# Editing a minibinder against a rhodanese domain

The starting design was a 68-residue minibinder against a rhodanese domain-containing protein from Psittacicella, possibly one domain of it. All structures and binding effects described here were predicted, and none was measured.

Target sequence: MSRLQQVKTISIQEVTKLLDENANICLFDMRTEDEYIAAHIPGAVHLTAENFHEEAEHFDENTMIIFYCYRGNASKVQALDLMAQGVENVYSMDGGITAWAKEGYQLVTG

Starting design: RSDIEVLTLEEVIESIIEDLNEAYEEDRISKEEAFEMFVRESFPIAGAMPNSKFLELIVETVREKLGL

Folding the sequences together gives this model.
């Protein structure tokens, strides 16, 4: 009923671990299509309404929905919105792709 | 500290303000440029995803606190 509005954040180290384990996650890149094509986190889906709905058809109660953006700010707002709508297993990746790249983690094109 | 943290709305806003104030020193972009990127990323799917009642409030609060 009455709930504090909250956002869950997740570290880039944990995201790397989840990807390595082939965990039940869905990773969305909130940046522009051109930025996504130029470089994105392996396995990430470019966030569009169509892509979100397509991926959402396969979500279950255990699917971790993870958003990232350039610096980790817009993704917090997106995650907050979904939490407010009752989607509980949603996270914002801290530091965004900027932190990911600064730590030297893998990026892919396409 | 750790792999997963929980932030309140106030903590989210504070986190955004802190990051945008530091963006120039780390990425050589002005606070205004960093704020504009934040806004652009926050709205690119507004018509495709349910509109957030928090989005406009957060954006205005951050803008005011940054002095923009």
């Amino acid at each position: 009923m009455s709930r504090l509005q909250q956002v869950k954040t997740i570290s880039i180290q944990e995201v790397t671990k989840l990807l390595d384990e082939n965990a039940n996650i869905c990773l969305f890149d909130m940046r522009t299509e051109d930025e996504y094509i130029a470089a994105h986190i392996p396995g990430a889906v470019h966030l569009t309404a169509e892509n979100f709905h397509e991926e959402a058809e396969h979500f279950d109660e255990n699917t971790m929905i993870i958003f990232y953006c350039y610096r980790g700010n817009a993704s917090k707002v997106q995650a907050l919105d979904l939490m407010a709508q009752g989607v509980e297993n949603v996270y914002s990746m801290d530091g965004g792709i900027t932190a990911w790249a600064k730590e030297g983690y893998q990026l892919v094109t396409g | 500290r750790s792999d997963i943290e929980v932030l309140t709305l106030e903590e989210v806003i504070e986190s955004i303000i802190e990051d945008l104030n530091e963006a120039y020193e780390e990425d050589r972009i002005s606070k205004e440029e960093a704020f504009e990127m934040f806004v652009r990323e926050s709205f690119p799917i507004a018509g495709a995803m349910p509109n957030s009642k928090f989005l406009e409030l957060i954006v205005e609060t951050v803008r005011e606190k940054l002095g923009l």

The binder's short strand paired with the target's backbone along residues 5–11, and its first helix lay against target Arg71 and Asn73. The second helix reached target Tyr70 and Leu47, while the following loop and third helix covered target Phe52, Val77 and Leu80.

Each trial edited the template, meaning the best design so far, and was compared with it. Residues belong to the binder unless marked as the target's.

## The paired strand and central helix

Trial 1 made Leu7→Gly/Glu41→Val. Leu7, in the strand, had rested against target Thr9 and Lys76; Glu41, in the second helix, had touched target Cys69 and hydrogen-bonded to the backbone of target Tyr70. Predicted affinity fell sharply. The binder could no longer be placed reliably, perhaps because two anchors went at once.

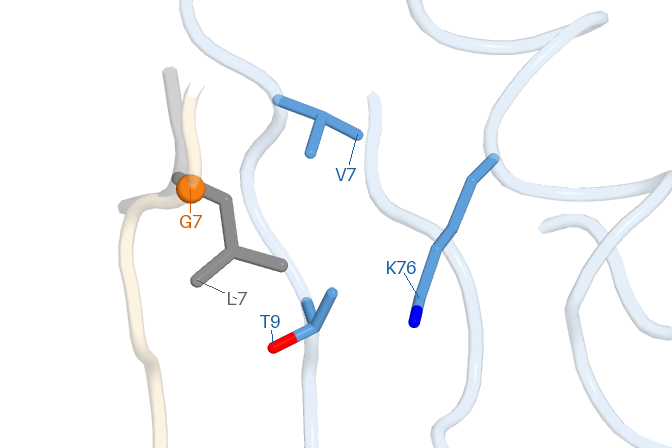
Leu7→Gly, with the old residue in gray, the new in orange and target Val7, Thr9 and Lys76 in blue. The close-ups each come from a single predicted structure, whose polar contacts are dashed; the description keeps to bonds found in a majority of the models.

Trial 2, Leu9→Ala/Met37→Asp, changed a first-helix residue backbone-bonded to target Gln5 and a second-helix residue lying on target Tyr70. The pair was predicted to diminish binding. Ala9 kept the bond, but Asp37 lost the tyrosine, plausibly because a short, charged side chain covers an aromatic ring poorly.

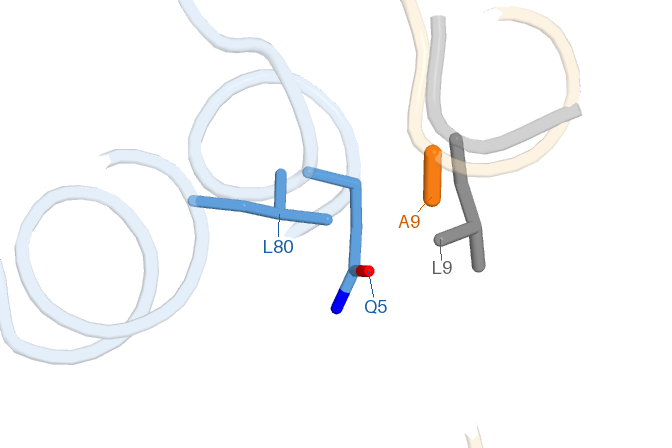
Leu9→Ala beside target Gln5 and Leu80.

Trial 3 tested Glu41→Arg/Phe54→His. Glu41 had sat near the like-charged target Glu35, and third-helix Phe54 against target Gln5, Leu80 and Ala84. Predicted affinity fell. Arg41 formed a salt bridge with target Glu35 but left target Tyr70, and His54 retained only target Leu80. The new charge pair apparently could not repay those losses.

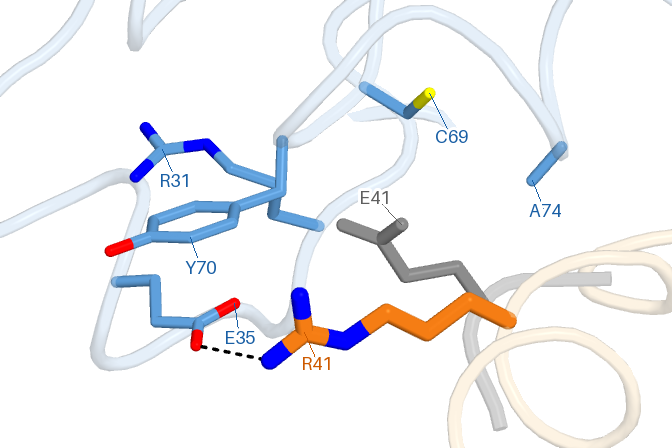
Glu41→Arg among target Glu35, Cys69 and Tyr70.

Trial 4 made Ile4→Val/Met37→Ile, where Ile4 had touched target Ile10 and Tyr91, and Met37 target Tyr70. Predicted affinity held steady. Both replacements kept those partners, suggesting that similar hydrophobic side chains could serve.

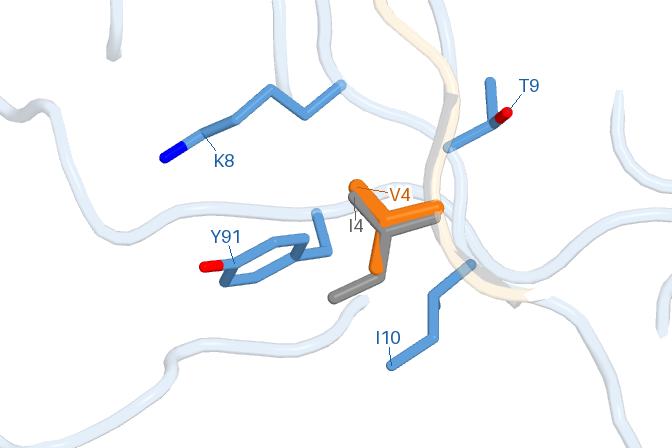
Ile4→Val beside target Ile10 and Tyr91.

Trial 5, Leu7→Gly/Glu41→Asp, returned to the residues contacting target Lys76 and Tyr70. Predicted affinity dropped. Gly7 preserved strand pairing without side-chain packing. Asp41, probably too short, lost the bond to target Tyr70 while remaining near the repelling target Glu35.

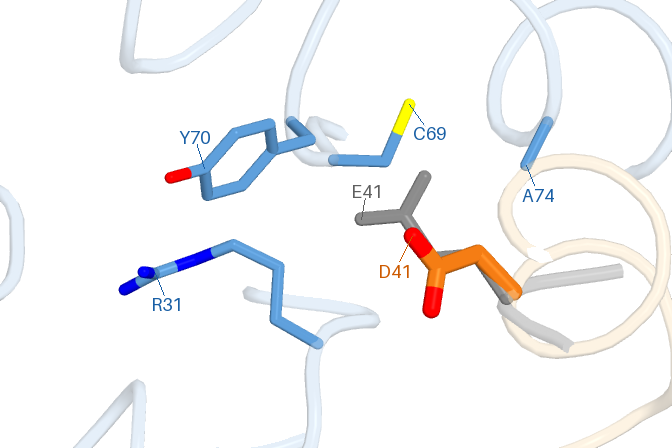
Glu41→Asp near target Cys69 and Tyr70.

Trial 6 applied Ile4→Thr/Leu7→Lys to the strand residues lying against target Tyr91 and Lys76, respectively. This was predicted to diminish binding greatly. Thr4 kept its contacts, but Lys7 left target Lys76. Repulsion between the lysines and a more polar strand may both have contributed.

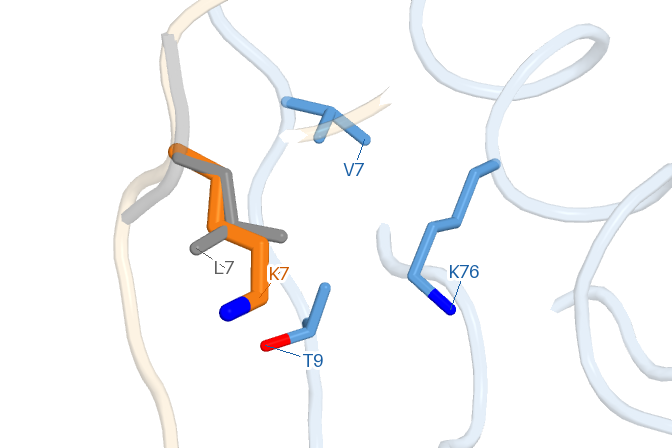
Leu7→Lys beside target Val7, Thr9 and Lys76.

## The loop and the interface edges

Trial 7 made Leu20→Tyr/Met49→Glu. Leu20, in the first helix, had grazed target Asn73, and Met49, in the loop, had leaned on target Phe52. Predicted affinity fell steeply. Tyr20 pressed against target Asn73, Glu49 had no stable partner, and contacts elsewhere with target Arg71, Asp81 and Ala84 were lost. The bulky tyrosine may have shifted the binder.

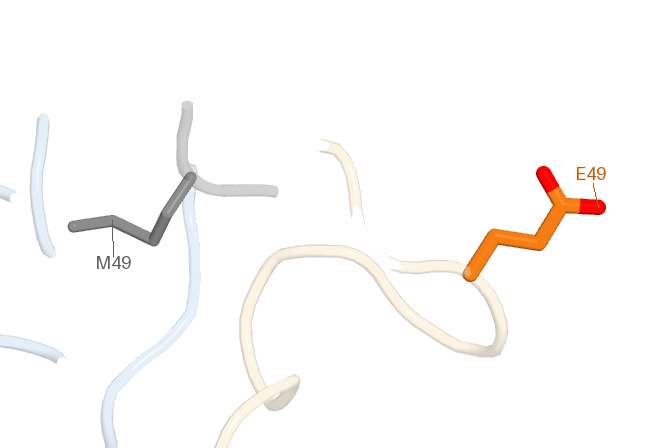
Met49→Glu, with the old binder overlaid on the new pose and no target residue near enough to draw.

In trial 8, Asp27→Val/Pro50→Leu replaced a first-helix salt-bridge partner of target Arg71 and a loop residue without lasting contacts. Predicted affinity declined. Val27 lost the bridge, a likely cost, and Leu50 only brushed target Gln85.

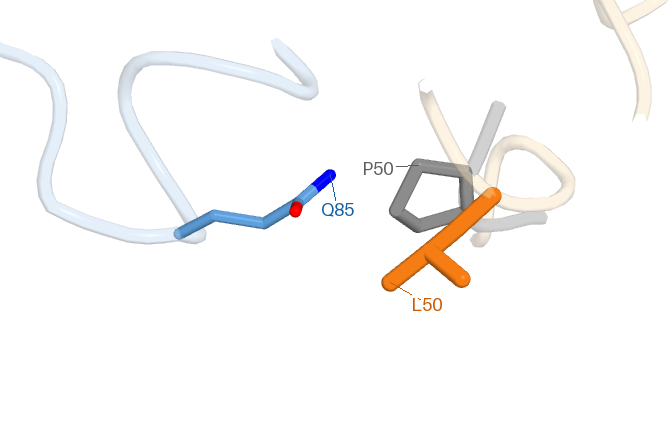
Pro50→Leu near target Gln85.

Trial 9 tested Glu5→Tyr/Met49→Leu, where Glu5 had paired with target Thr9 and Met49 had touched target Phe52. Predicted binding was little changed. Tyr5 kept the backbone bond, which needs no particular side chain. Leu49 added target Gln78 and Leu82 to its partners, with no evident net benefit.

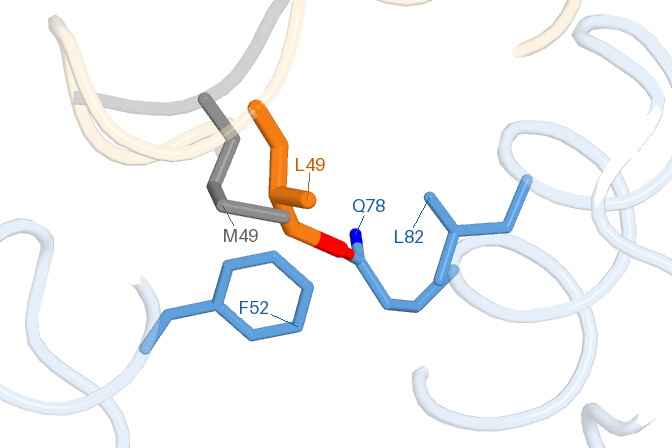
Met49→Leu among target Phe52, Gln78 and Leu82.

Trial 10 made Thr8→Leu at the strand's end, where threonine had scarcely reached target Gln5. A large fall in predicted affinity followed. Leu8 contacted target Gln5, Gln6 and Leu80, while Asp3 left target Ser11 and Glu14. Leucine's bulk may have displaced the strand, though the contacts alone did not explain so large a loss.

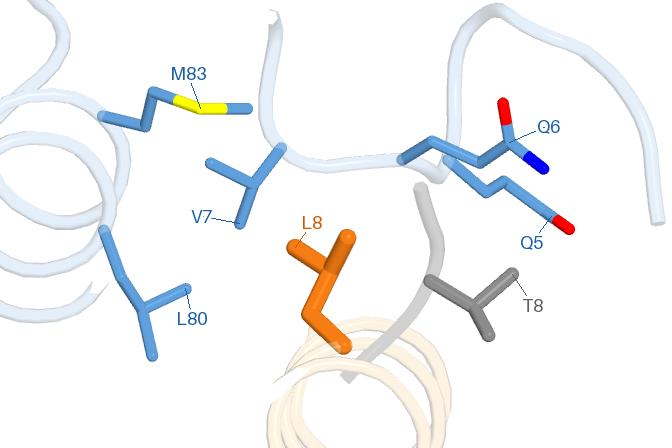
Thr8→Leu among target Gln5, Gln6 and Leu80.

Trial 11, Leu20→Tyr/Phe54→Trp, enlarged the residue skimming target Asn73 and the ring seated on target Gln5, Leu80 and Ala84. Predicted affinity dropped sharply. Tyr20 again met target Asn73, and Trp54 kept only target Ala84. Either ring may have been too large for its site.

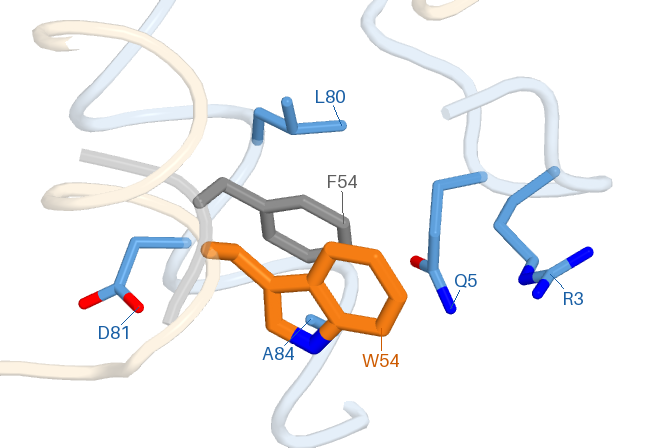
Phe54→Trp near target Gln5, Leu80 and Ala84.

Trial 12 made Met49→Glu alone, replacing the partner of target Phe52. Predicted affinity stayed about level, although Glu49 found no lasting contact. That packing therefore seemed dispensable, which pointed to Tyr20 as the main liability in trial 7.

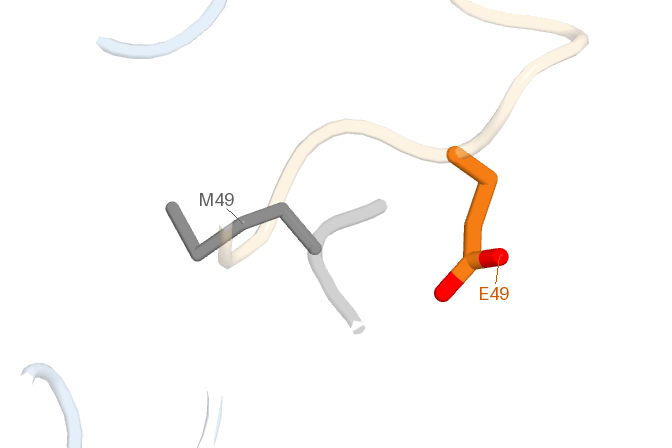
Met49→Glu, with the old binder overlaid on the new pose and no target residue within drawing range.

## The helical face and its flanks

Trial 13, still on the starting design, made Ile45→Leu/Leu55→Pro. Ile45, in the second helix, had touched target Leu47; Leu55, early in the third, target Val77. The pair was predicted to boost binding and entered the template. Leu45 added target Ala49, Pro55 added target Asp81, and Pro44 settled against target Met30 and Leu47, while Met49 left target Phe52. Proline is often tolerated near a helix's start, and the helices may have seated more closely, but neither edit could be credited alone.

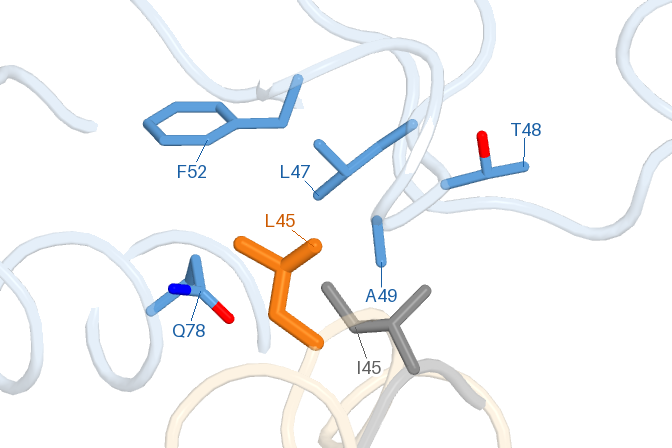
Ile45→Leu beside target Leu47, Thr48 and Ala49.

Trial 14 tested Thr8→Val/Lys53→Tyr. Thr8 had grazed target Gln5, and the backbone of Lys53 had bonded to target Asp81. Predicted affinity hardly moved. Tyr53 kept that bond and Val8 touched target Gln5 and Gln6, though Asp3 lost its backbone bond to target Ser11. Valine, close to threonine in shape, perhaps fitted more easily than leucine had.

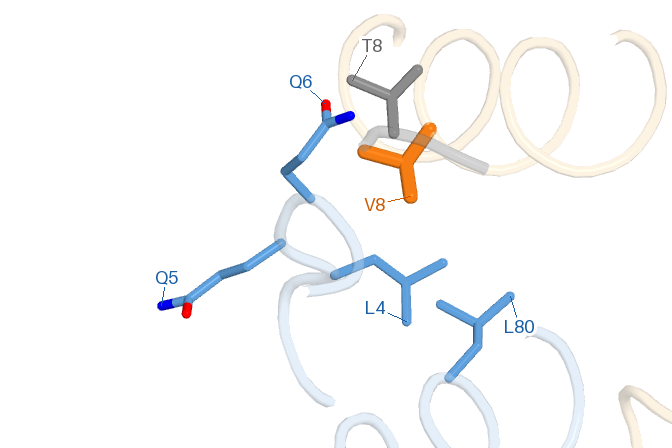
Thr8→Val near target Gln5, Gln6 and Leu80.

Trial 15 applied Ile4→Glu to the side chain resting on target Ile10 and Tyr91. The edit was predicted to diminish binding. Glu4 gained a hydrogen bond to the tyrosine but lost the isoleucine, suggesting that this patch preferred hydrophobic cover.

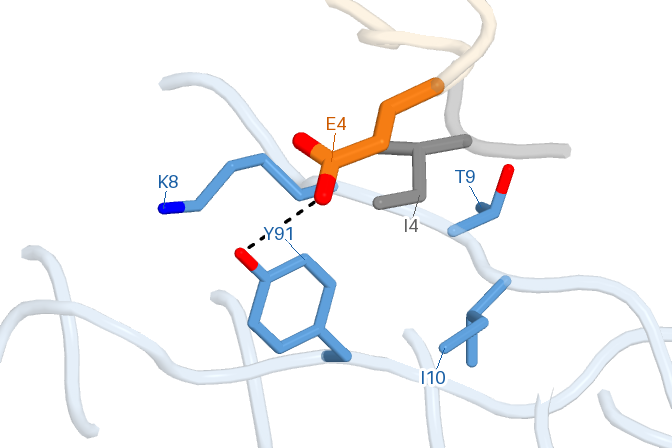
Ile4→Glu beside target Ile10 and Tyr91.

Trial 16 made Asn51→Met in the loop, where asparagine had lightly touched target Gln85. Predicted affinity rose, and the edit was carried forward. Met51 itself only skimmed target Asp81 and Gln85. However, the Pro50 backbone bonded to target Gln85 and Met49 met target Ala49 and Phe52, while Lys53 lost its bond to target Asp81. The gain probably came indirectly, through a rearranged loop.

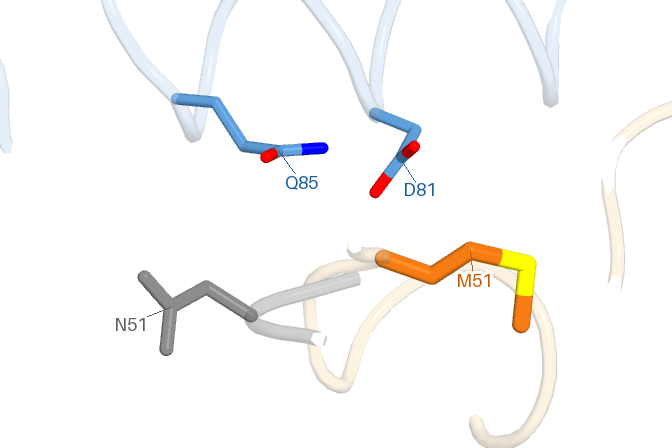
Asn51→Met near target Asp81 and Gln85, with the old binder overlaid on the new pose.

Trial 17, Ile16→Thr/Met49→Glu, changed a first-helix contact with target Asn73 and the loop's contact with target Ala49 and Phe52. Predicted binding remained similar. Thr16 kept its partner, while Glu49 touched target Ala49 and hydrogen-bonded to target His53, possibly offsetting the lost aromatic contact.

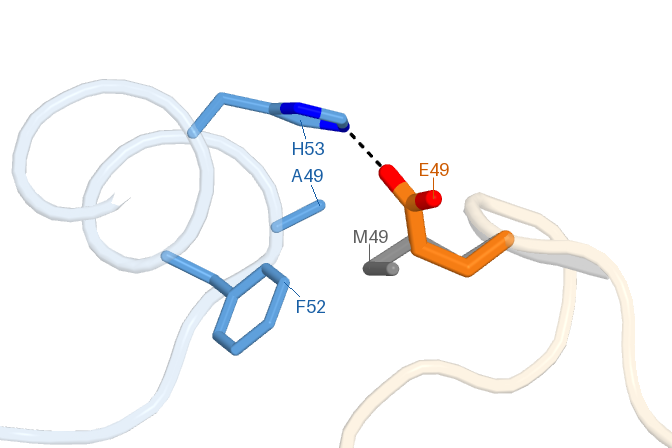
Met49→Glu among target Ala49, Phe52 and His53.

Trial 18 made Met37→Arg/Pro44→Val. Met37 had lain on target Tyr70, and Pro44 on target Met30 and Leu47. Predicted affinity rose, so both edits joined the template. Arg37 kept the tyrosine despite nearing the like-charged target Arg71, which gained a salt bridge from Glu26. Val44 retained target Leu47, and Ser42 reached target Val77. Arginine's long stem may have stood in for methionine, and removing proline may have relaxed the helix; their shares were not separated.

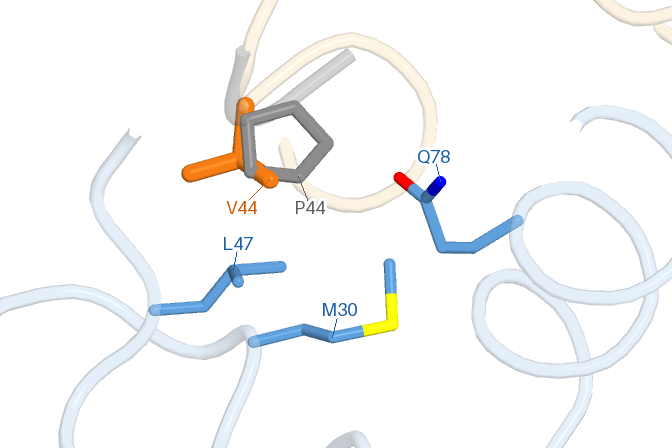
Pro44→Val near target Met30, Leu47 and Gln78.

Trial 19 applied Ala23→Glu/Ser42→Ala to residues touching target Arg71 and Val77, respectively. Predicted affinity was essentially unchanged, and the template stood. Ala42 added target Ala74, and Glu23 bridged to target Arg71 as Glu26 let go, apparently trading one salt bridge for another.

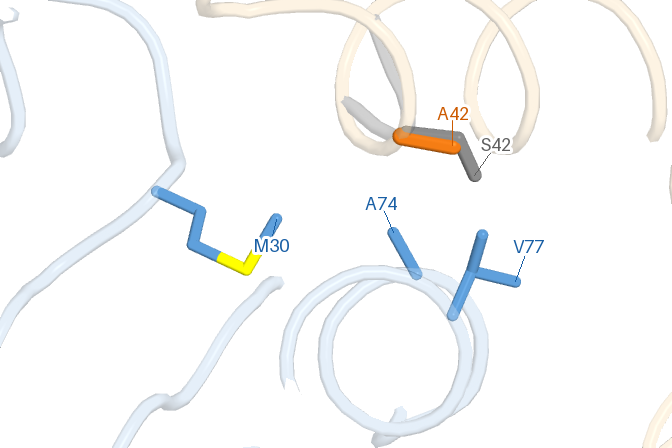
Ser42→Ala beside target Met30, Ala74 and Val77.

## The whole interface

The best design came from trial 18 and carried Met37→Arg/Pro44→Val/Ile45→Leu/Asn51→Met/Leu55→Pro. Its predicted affinity was far above the starting design's, and its interface was modelled with confidence.

Final design: RSDIEVLTLEEVIESIIEDLNEAYEEDRISKEEAFERFVRESFVLAGAMPMSKFPELIVETVREKLGL

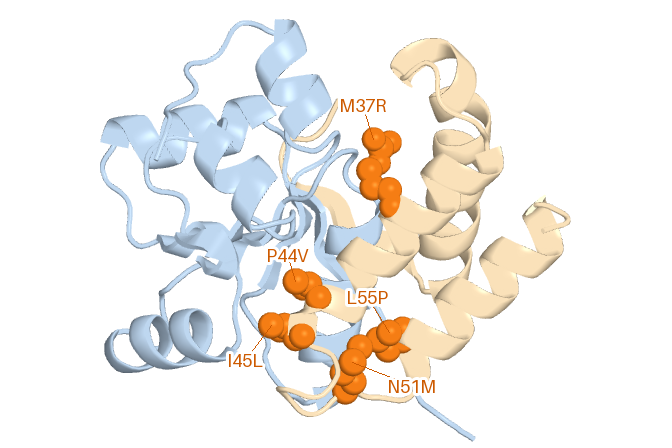
The final complex, with the target pale blue, the binder pale orange and the changed side chains as orange spheres.

The predictions favored a backbone-paired strand with aliphatic side chains at binder positions 4 and 7, covering target Ile10, Tyr91 and Lys76. Along the first helix, they favored acidic residues at 19, 26 and 27 around target Arg71. Target Tyr70 was best served by a side chain with ample nonpolar surface at 37 and a glutamate at 41 long enough to reach its backbone.

In the preferred models, Val44 and Leu45 covered target Leu47, while Phe38, Phe54, Pro55 and Ile58 lined the target helix bearing Val77 and Leu80. In the loop, methionine was favored at 51, whereas 49 tolerated varied chemistry.

The predictions disfavored glutamate at 4 and leucine at 8. With less certainty, because the edits came in pairs, they also argued against glycine or lysine at 7, tyrosine at 20, aspartate at 37, and replacing Asp27, Glu41 or Phe54.